The target is an HTH luxR-type domain-containing protein from an Acidobacteriota bacterium.

Target sequence: MQASRQLGHTSVGDGRGPKMGNTSRHIDLTPRERDVVRGVVAGWKNRQMAQEFGLTEQAVKNVLSNVYHKCHVRNRLELAMFAMRHHLVPD

Starting nanobody (VHH), numbered sequentially along the chain: EVQLVESGGGLVQAGGSLRLSCVASGITISGHLLAWYRQPPGNERDWVATIYEGSKIYADSVKGRFTVSRDNAKNTLYLQMNSLEPEDTATYYCWDLQTQIWGQGTLVTVSS

Modelled complex:
Amino acid sequence: MQASRQLGHTSVGDGRGPKMGNTSRHIDLTPRERDVVRGVVAGWKNRQMAQEFGLTEQAVKNVLSNVYHKCHVRNRLELAMFAMRHHLVPD
Amino acid sequence: EVQLVESGGGLVQAGGSLRLSCVASGITISGHLLAWYRQPPGNERDWVATIYEGSKIYADSVKGRFTVSRDNAKNTLYLQMNSLEPEDTATYYCWDLQTQIWGQGTLVTVSS
Repeated sequence: MQASRQLGHTSVGDGRGPKMGNTSRHIDLTPRERDVVRGVVAGWKNRQMAQEFGLTEQAVKNVLSNVYHKCHVRNRLELAMFAMRHHLVPD
Repeated sequence: EVQLVESGGGLVQAGGSLRLSCVASGITISGHLLAWYRQPPGNERDWVATIYEGSKIYADSVKGRFTVSRDNAKNTLYLQMNSLEPEDTATYYCWDLQTQIWGQGTLVTVSS
């Protein structure tokens, strides 16, 4: 019999808090993807995000597509609500 | 028939405070994602703050000075603006994600 719940859980990291710090859903967003999500909740258009982040508009669209997939949302409106509800963009 | 109507704008000296209101009619805003934007004279419309359920986020330029809130019983979105600076001079608009409707705006002028 083993204490596998704790050992298998995170024996090394059991004393460490999660990097996200709260009960938000763990969506593995890259720093770029997080920037784009912030732009979405800020109501920025793709051109605005491209300009601000040093990307092309097509690159912004590609990042959004990946984020939609990761978050299981279908569009920009669903992403905005999902991101706010799950605190994907901390203050 | 759905309308958002901003009010509370005016002339204020730097360092002063104003509270803006956005009253909705034709819909109930409870559960909606709502935002404030502002358009400085001769410039593009800029995001200010967003509120959805219990979550609020702010543009860096207003964080710590502005507070967004809502009163569902009055069907109203608020923006409390403190420590106003001349750079805050703009027409302020509210926006509702679900209906994608904008208000007509209320002018805030901050004099030095």

Nothing here is measured in a lab; the structures and the effects alike are computed predictions.

Round 1 is Y52->F + S55->K, and here the pair lowers predicted binding. Both positions are in the binder's CDR2. Y52 lies against the target's M81 and M84 and hydrogen-bonds to R85, while F52 touches all three but has no hydroxyl for that bond. S55 hydrogen-bonds to the backbone of target M84, whereas K55 stays against M84 and bonds to H87 instead. Either lost bond could matter, and the starting design remains the parent sequence.

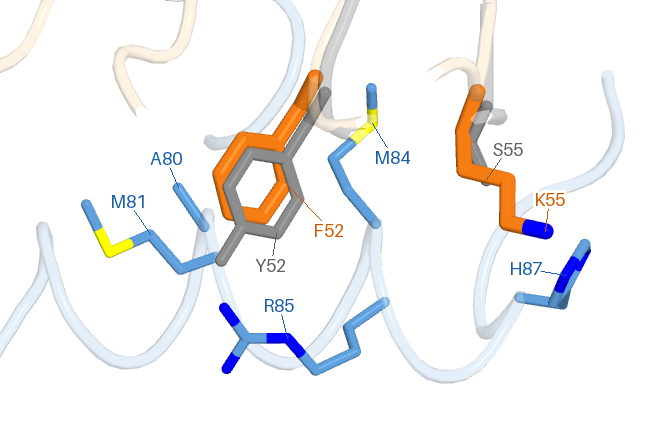
Y52->F + S55->K near target M81, M84, R85 and H87, with old side chains in gray, new ones in orange and target residues in blue. Throughout, dashed lines are the polar contacts of just the one model drawn; the description keeps to bonds found in a majority of the models.

Round 2, H32->R + S55->T, is computed to be strongly unfavorable. H32 in CDR1 has no steady target contact, while the binder's S55 fits against target M84. The variant cannot be placed on the target with confidence, so there are no new contacts to compare. Threonine's extra methyl may crowd the serine site, but the bulky, charged arginine could also be responsible. Neither is kept.

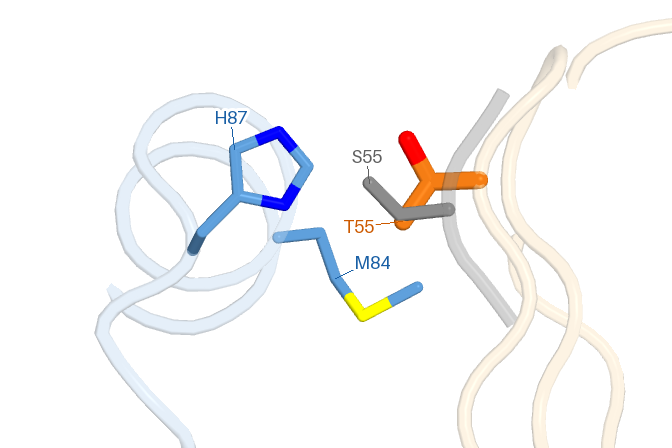
S55->T beside target M84 and H87.

Round 3 makes Q98->M, and as a variant of the parent sequence it is a stronger predicted binder. Q98 in CDR3 makes no lasting contact, but M98 settles against the target's L77 and M81. A flexible, nonpolar side chain probably suits this hydrophobic helix surface better than a polar amide does. Elsewhere, binder I57 gains contact with target D91, and binder L97 loses its packing against target L77. M98 is carried forward.

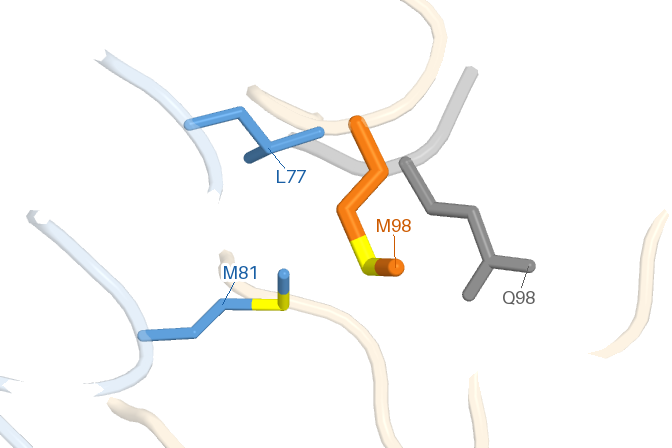
Q98->M with target L77 and M81.

Round 4 is Y52->F + I57->V, whose interface is predicted to be better than that of the parent sequence. F52 again gives up the hydrogen bond to target R85 and rests against M81, M84 and R85. Also in CDR2, I57 touches the target's R38, V41, M84, V89 and D91, while the smaller valine keeps only V41 and M84. Binder W47 picks up target R38 and binder T50 picks up V41, although binder L33 loses A80.

Trimming position 57 may let its neighbors seat better, but neither substitution is tested alone. Y52->F also appears in round 1, so its own effect remains uncertain. Both substitutions enter the parent sequence.

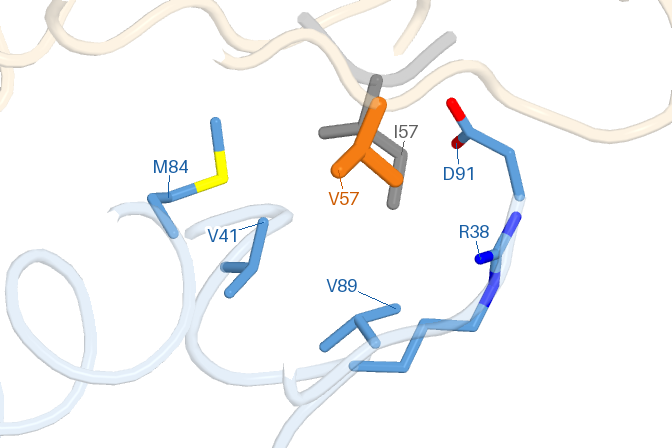
I57->V among target R38, V41, M84, V89 and D91.

In round 5, with F52->W, the binder is expected to hold the target far less tightly. Phenylalanine covers the target's M81, M84 and R85, whereas the tryptophan variant has no reliable bound arrangement. The larger double ring may simply not fit that surface, and F52 stays.

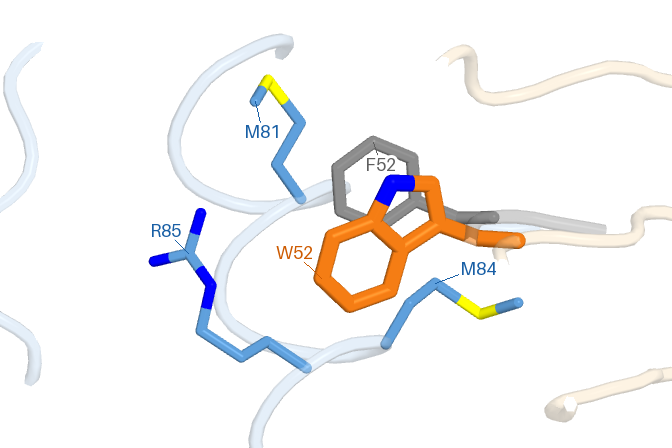
F52->W next to target M81, M84 and R85.

Round 6 tries F52->E, which sharply lowers predicted binding. A salt bridge to target R85 might look attractive, but the binder's E53 already supplies one, and no dependable model of the complex emerges. The likely problem is that a carboxylate replaces the nonpolar ring over target M81 and M84, where shielding a charge from water is costly. The substitution is dropped.

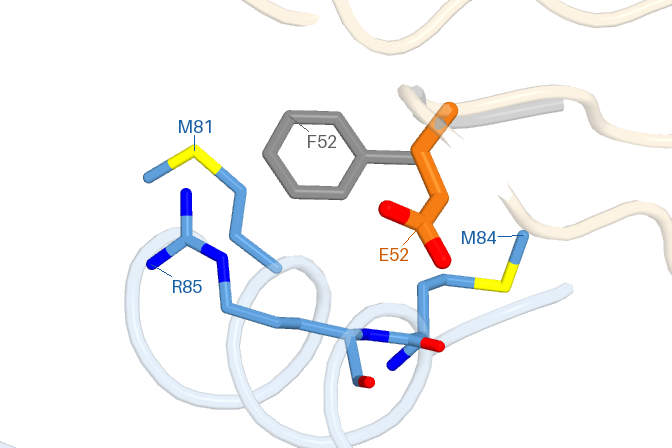
F52->E laid onto the parent sequence's pose, with target M81, M84 and R85.

Round 7, L33->F, is strongly unfavorable in the prediction. In the parent sequence, L33 of CDR1 only grazes the target's L77, A80, M81 and M84. Phenylalanine makes firmer contact with V41, A80 and M84, and binder L97 regains target L77. However, the binder's W47, V57 and M98 lose their contacts with target R38, V41 and L77, respectively. The added bulk seems to gain local packing at the expense of the wider fit, so L33 is retained.

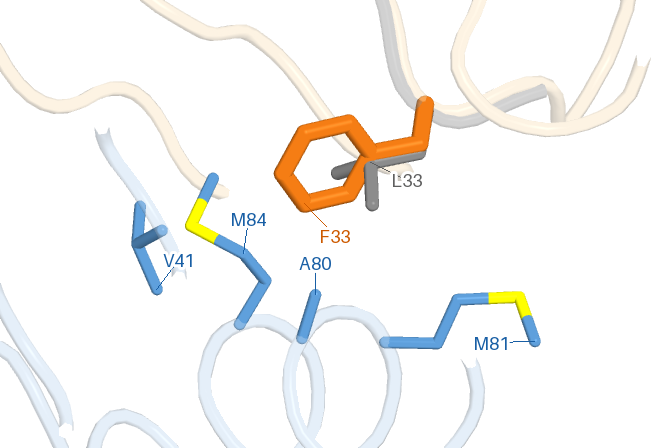
L33->F with target V41, A80, M81 and M84, the old binder laid onto the new pose.

Round 8 makes L33->M, a variant predicted to be a much weaker binder than the parent sequence. Methionine also reaches the target's V41, A80 and M84. Binder W47 again loses target R38, binder V57 trades target V41 for V89, and the backbone of binder Y58 loses its hydrogen bond to R38. Since a flexible chain fares as poorly as a ring, longer reach at this position may be what unsettles the interface. Leucine stays.

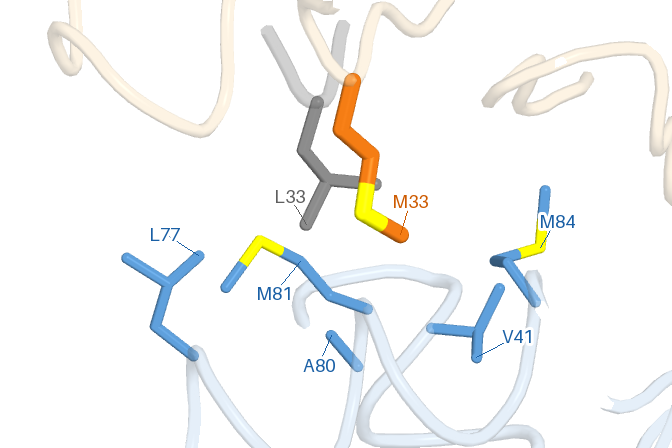
L33->M among target V41, L77, A80, M81 and M84.

Round 9 is L97->F, and its modelled interface improves on that of the parent sequence. L97 in CDR3 only brushes the target's V41, G43 and L77, while F97 lies against G43 in a loop. Glycine leaves the backbone exposed, which plausibly makes a good seat for a flat ring. Binder L33 also gains target A80 and M81, and binder V57 shifts from target V41 to V89. The binder's T50 and W95 lose packing against V41 and G43, respectively, so the benefit may involve some reseating. F97 is carried forward.

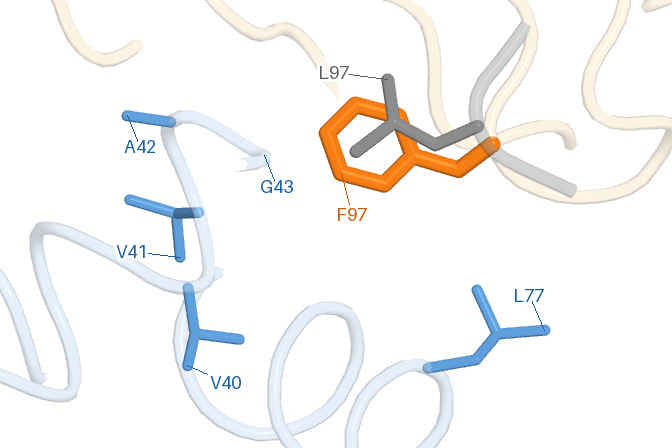
L97->F near target V40, V41, A42, G43 and L77.

In round 10, with T50->L + F97->L, the binder is predicted to bind far less tightly. T50 in CDR2 hydrogen-bonds to the backbone of target V41 and touches M84. Leucine is larger and has no hydroxyl, while the second substitution removes the ring from target G43. The variant has no trustworthy placement. Undoing round 9 presumably costs something, and the size of the drop suggests that T50 matters too, though it is not tested alone. Both substitutions are discarded.

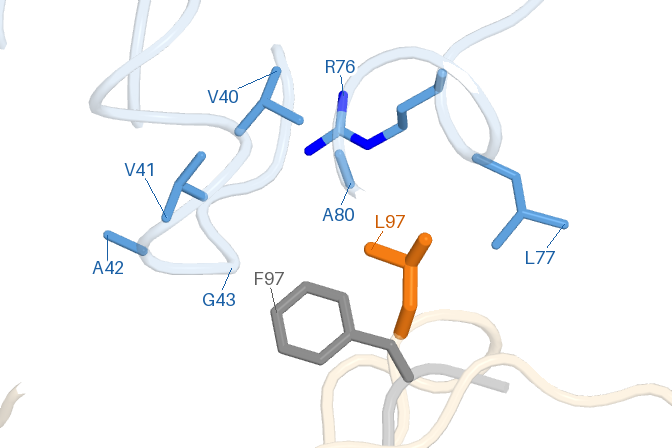
F97->L with target V40 to G43, R76, L77 and A80.

Round 11 tries Y58->H, and here the substitution raises predicted binding. Y58 in CDR2 bonds to target R38 through its backbone. Histidine keeps that bond and adds hydrogen bonds to target D91 from both backbone and side chain. A compact ring with a nitrogen donor probably suits this acidic loop residue better than the longer tyrosine. The binder's T50 and V57 also recover packing against target V41, as V57 lets go of V89. H58 joins the parent sequence.

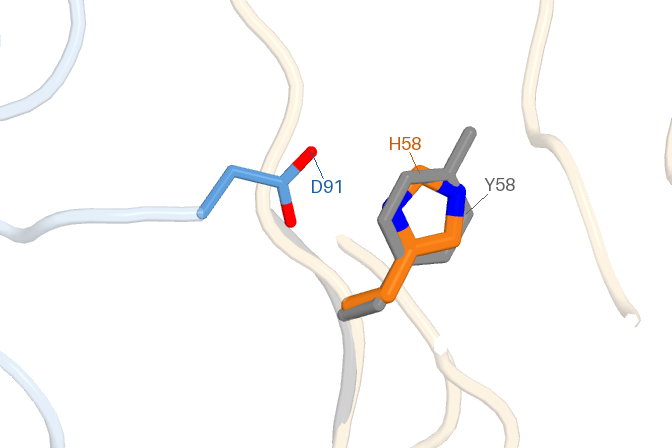
Y58->H beside target D91.

Round 12, A59->E, has essentially no predicted effect. This CDR2 position only skims target R38, whether it holds alanine or glutamate. No new salt bridge appears despite the opposite charges, perhaps because the side chain faces mostly solvent. The parent sequence keeps A59.

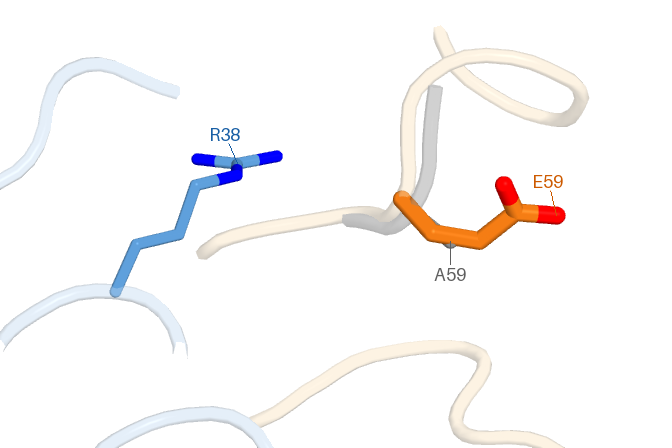
A59->E near target R38.

Round 13 makes F52->I, which is a weaker predicted binder than the parent sequence. Isoleucine touches the same target residues as phenylalanine, M81, M84 and R85, so the contacts do not explain the loss. A branched chain may cover them less snugly than a flat ring. F52 is retained.

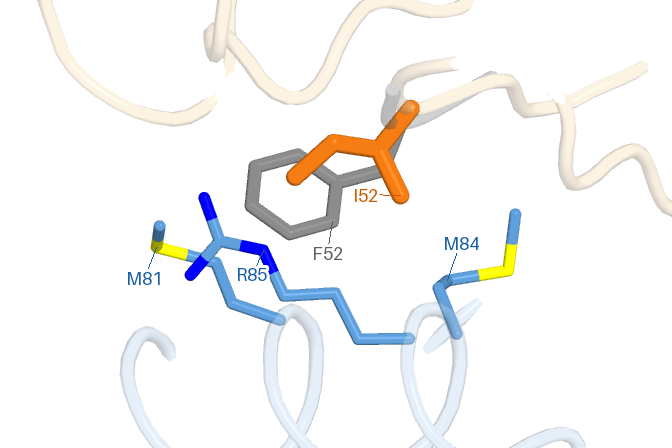
F52->I against target M81, M84 and R85.

Round 14 is A59->T, with a computed interface about equal to that of the parent sequence. Threonine, like alanine, makes only glancing contact with target R38. Together with round 12, this suggests a tolerant position at the rim of the interface. The substitution is not adopted.

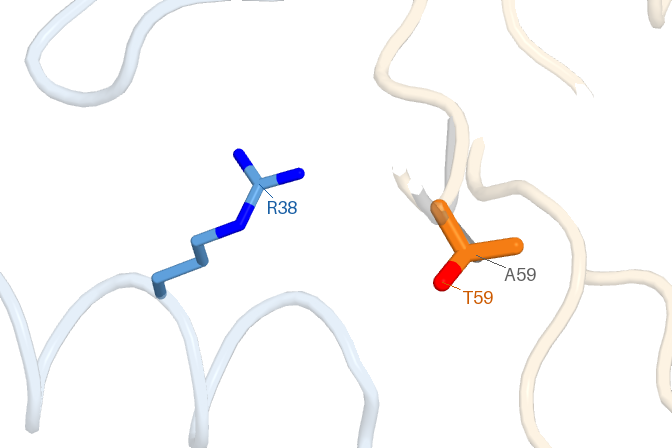
A59->T alongside target R38.

In round 15, with K56->V, the binder is expected to bind about as tightly as before. Both side chains at this CDR2 position have only marginal contact with the target's M84 and D91. Removing the positive charge has no evident cost, which suggests that the lysine gains little from being near D91. K56 stays.

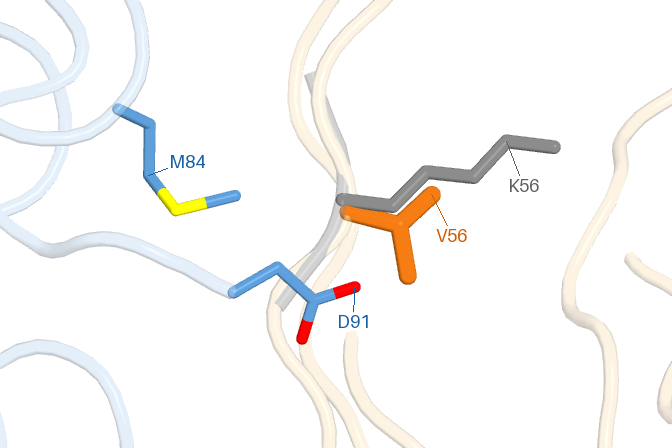
K56->V with target M84 and D91.

Round 16 tries F52->V, and this lowers predicted binding. Valine still meets the target's M81 and M84 but no longer reaches R85. That lost contact may contribute, although isoleucine keeps it and also does worse, so the missing ring is the more consistent explanation. The parent sequence is unchanged.

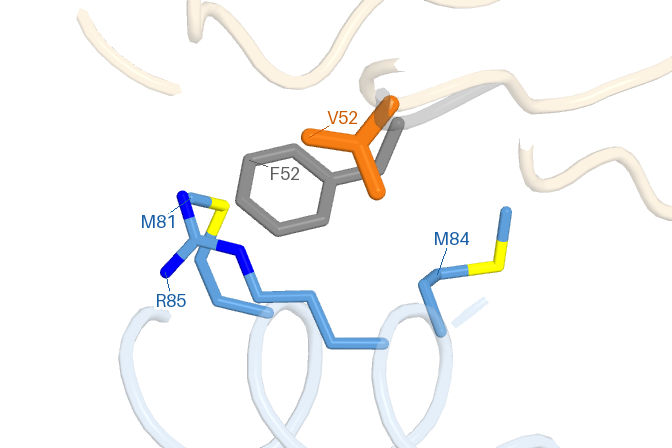
F52->V beside target M81, M84 and R85.

The best design overall is the one from round 11, carrying Y52->F + I57->V + Y58->H + L97->F + Q98->M. It is predicted to bind far better than the starting nanobody, and its interface is modelled with confidence.

Final sequence: EVQLVESGGGLVQAGGSLRLSCVASGITISGHLLAWYRQPPGNERDWVATIFEGSKVHADSVKGRFTVSRDNAKNTLYLQMNSLEPEDTATYYCWDFMTQIWGQGTLVTVSS

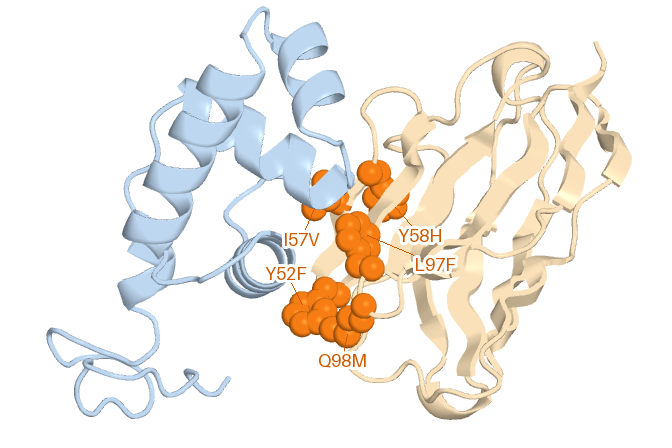
The whole final complex, with the target in pale blue, the binder in pale orange and the side chains that differ from the start as orange spheres.

For this target, the predictions favor nonpolar side chains of the appropriate size over the helical patch formed by V41, L77, A80, M81 and M84. On the binder, that means leucine at 33, phenylalanine at 52 and methionine at 98. Valine at 57 belongs to the same set, though its benefit is seen only together with Y52->F. A phenylalanine at binder position 97 extends the packing to the target's G43 loop, and framework W47 rests against target R38 and A42.

Around that patch, the favored design keeps its polar partners. The binder's Y37, T50 and S55 hydrogen-bond to the backbone of target A42, V41 and M84, respectively. Binder E53 and D60 form salt bridges with target R85 and R38, while binder H58 and K63 bond to target D91. Of these, only H58 is supported by a single substitution.

The predictions argue against longer or bulkier residues at binder position 33, and against an oversized ring, a negative charge or a branched aliphatic chain at 52. The small hydroxyl residues at 50 and 55 are best kept, since every variant replacing them does worse, although always with a second substitution present. Binder positions 56 and 59 tolerate the substitutions tried but offer no predicted gain.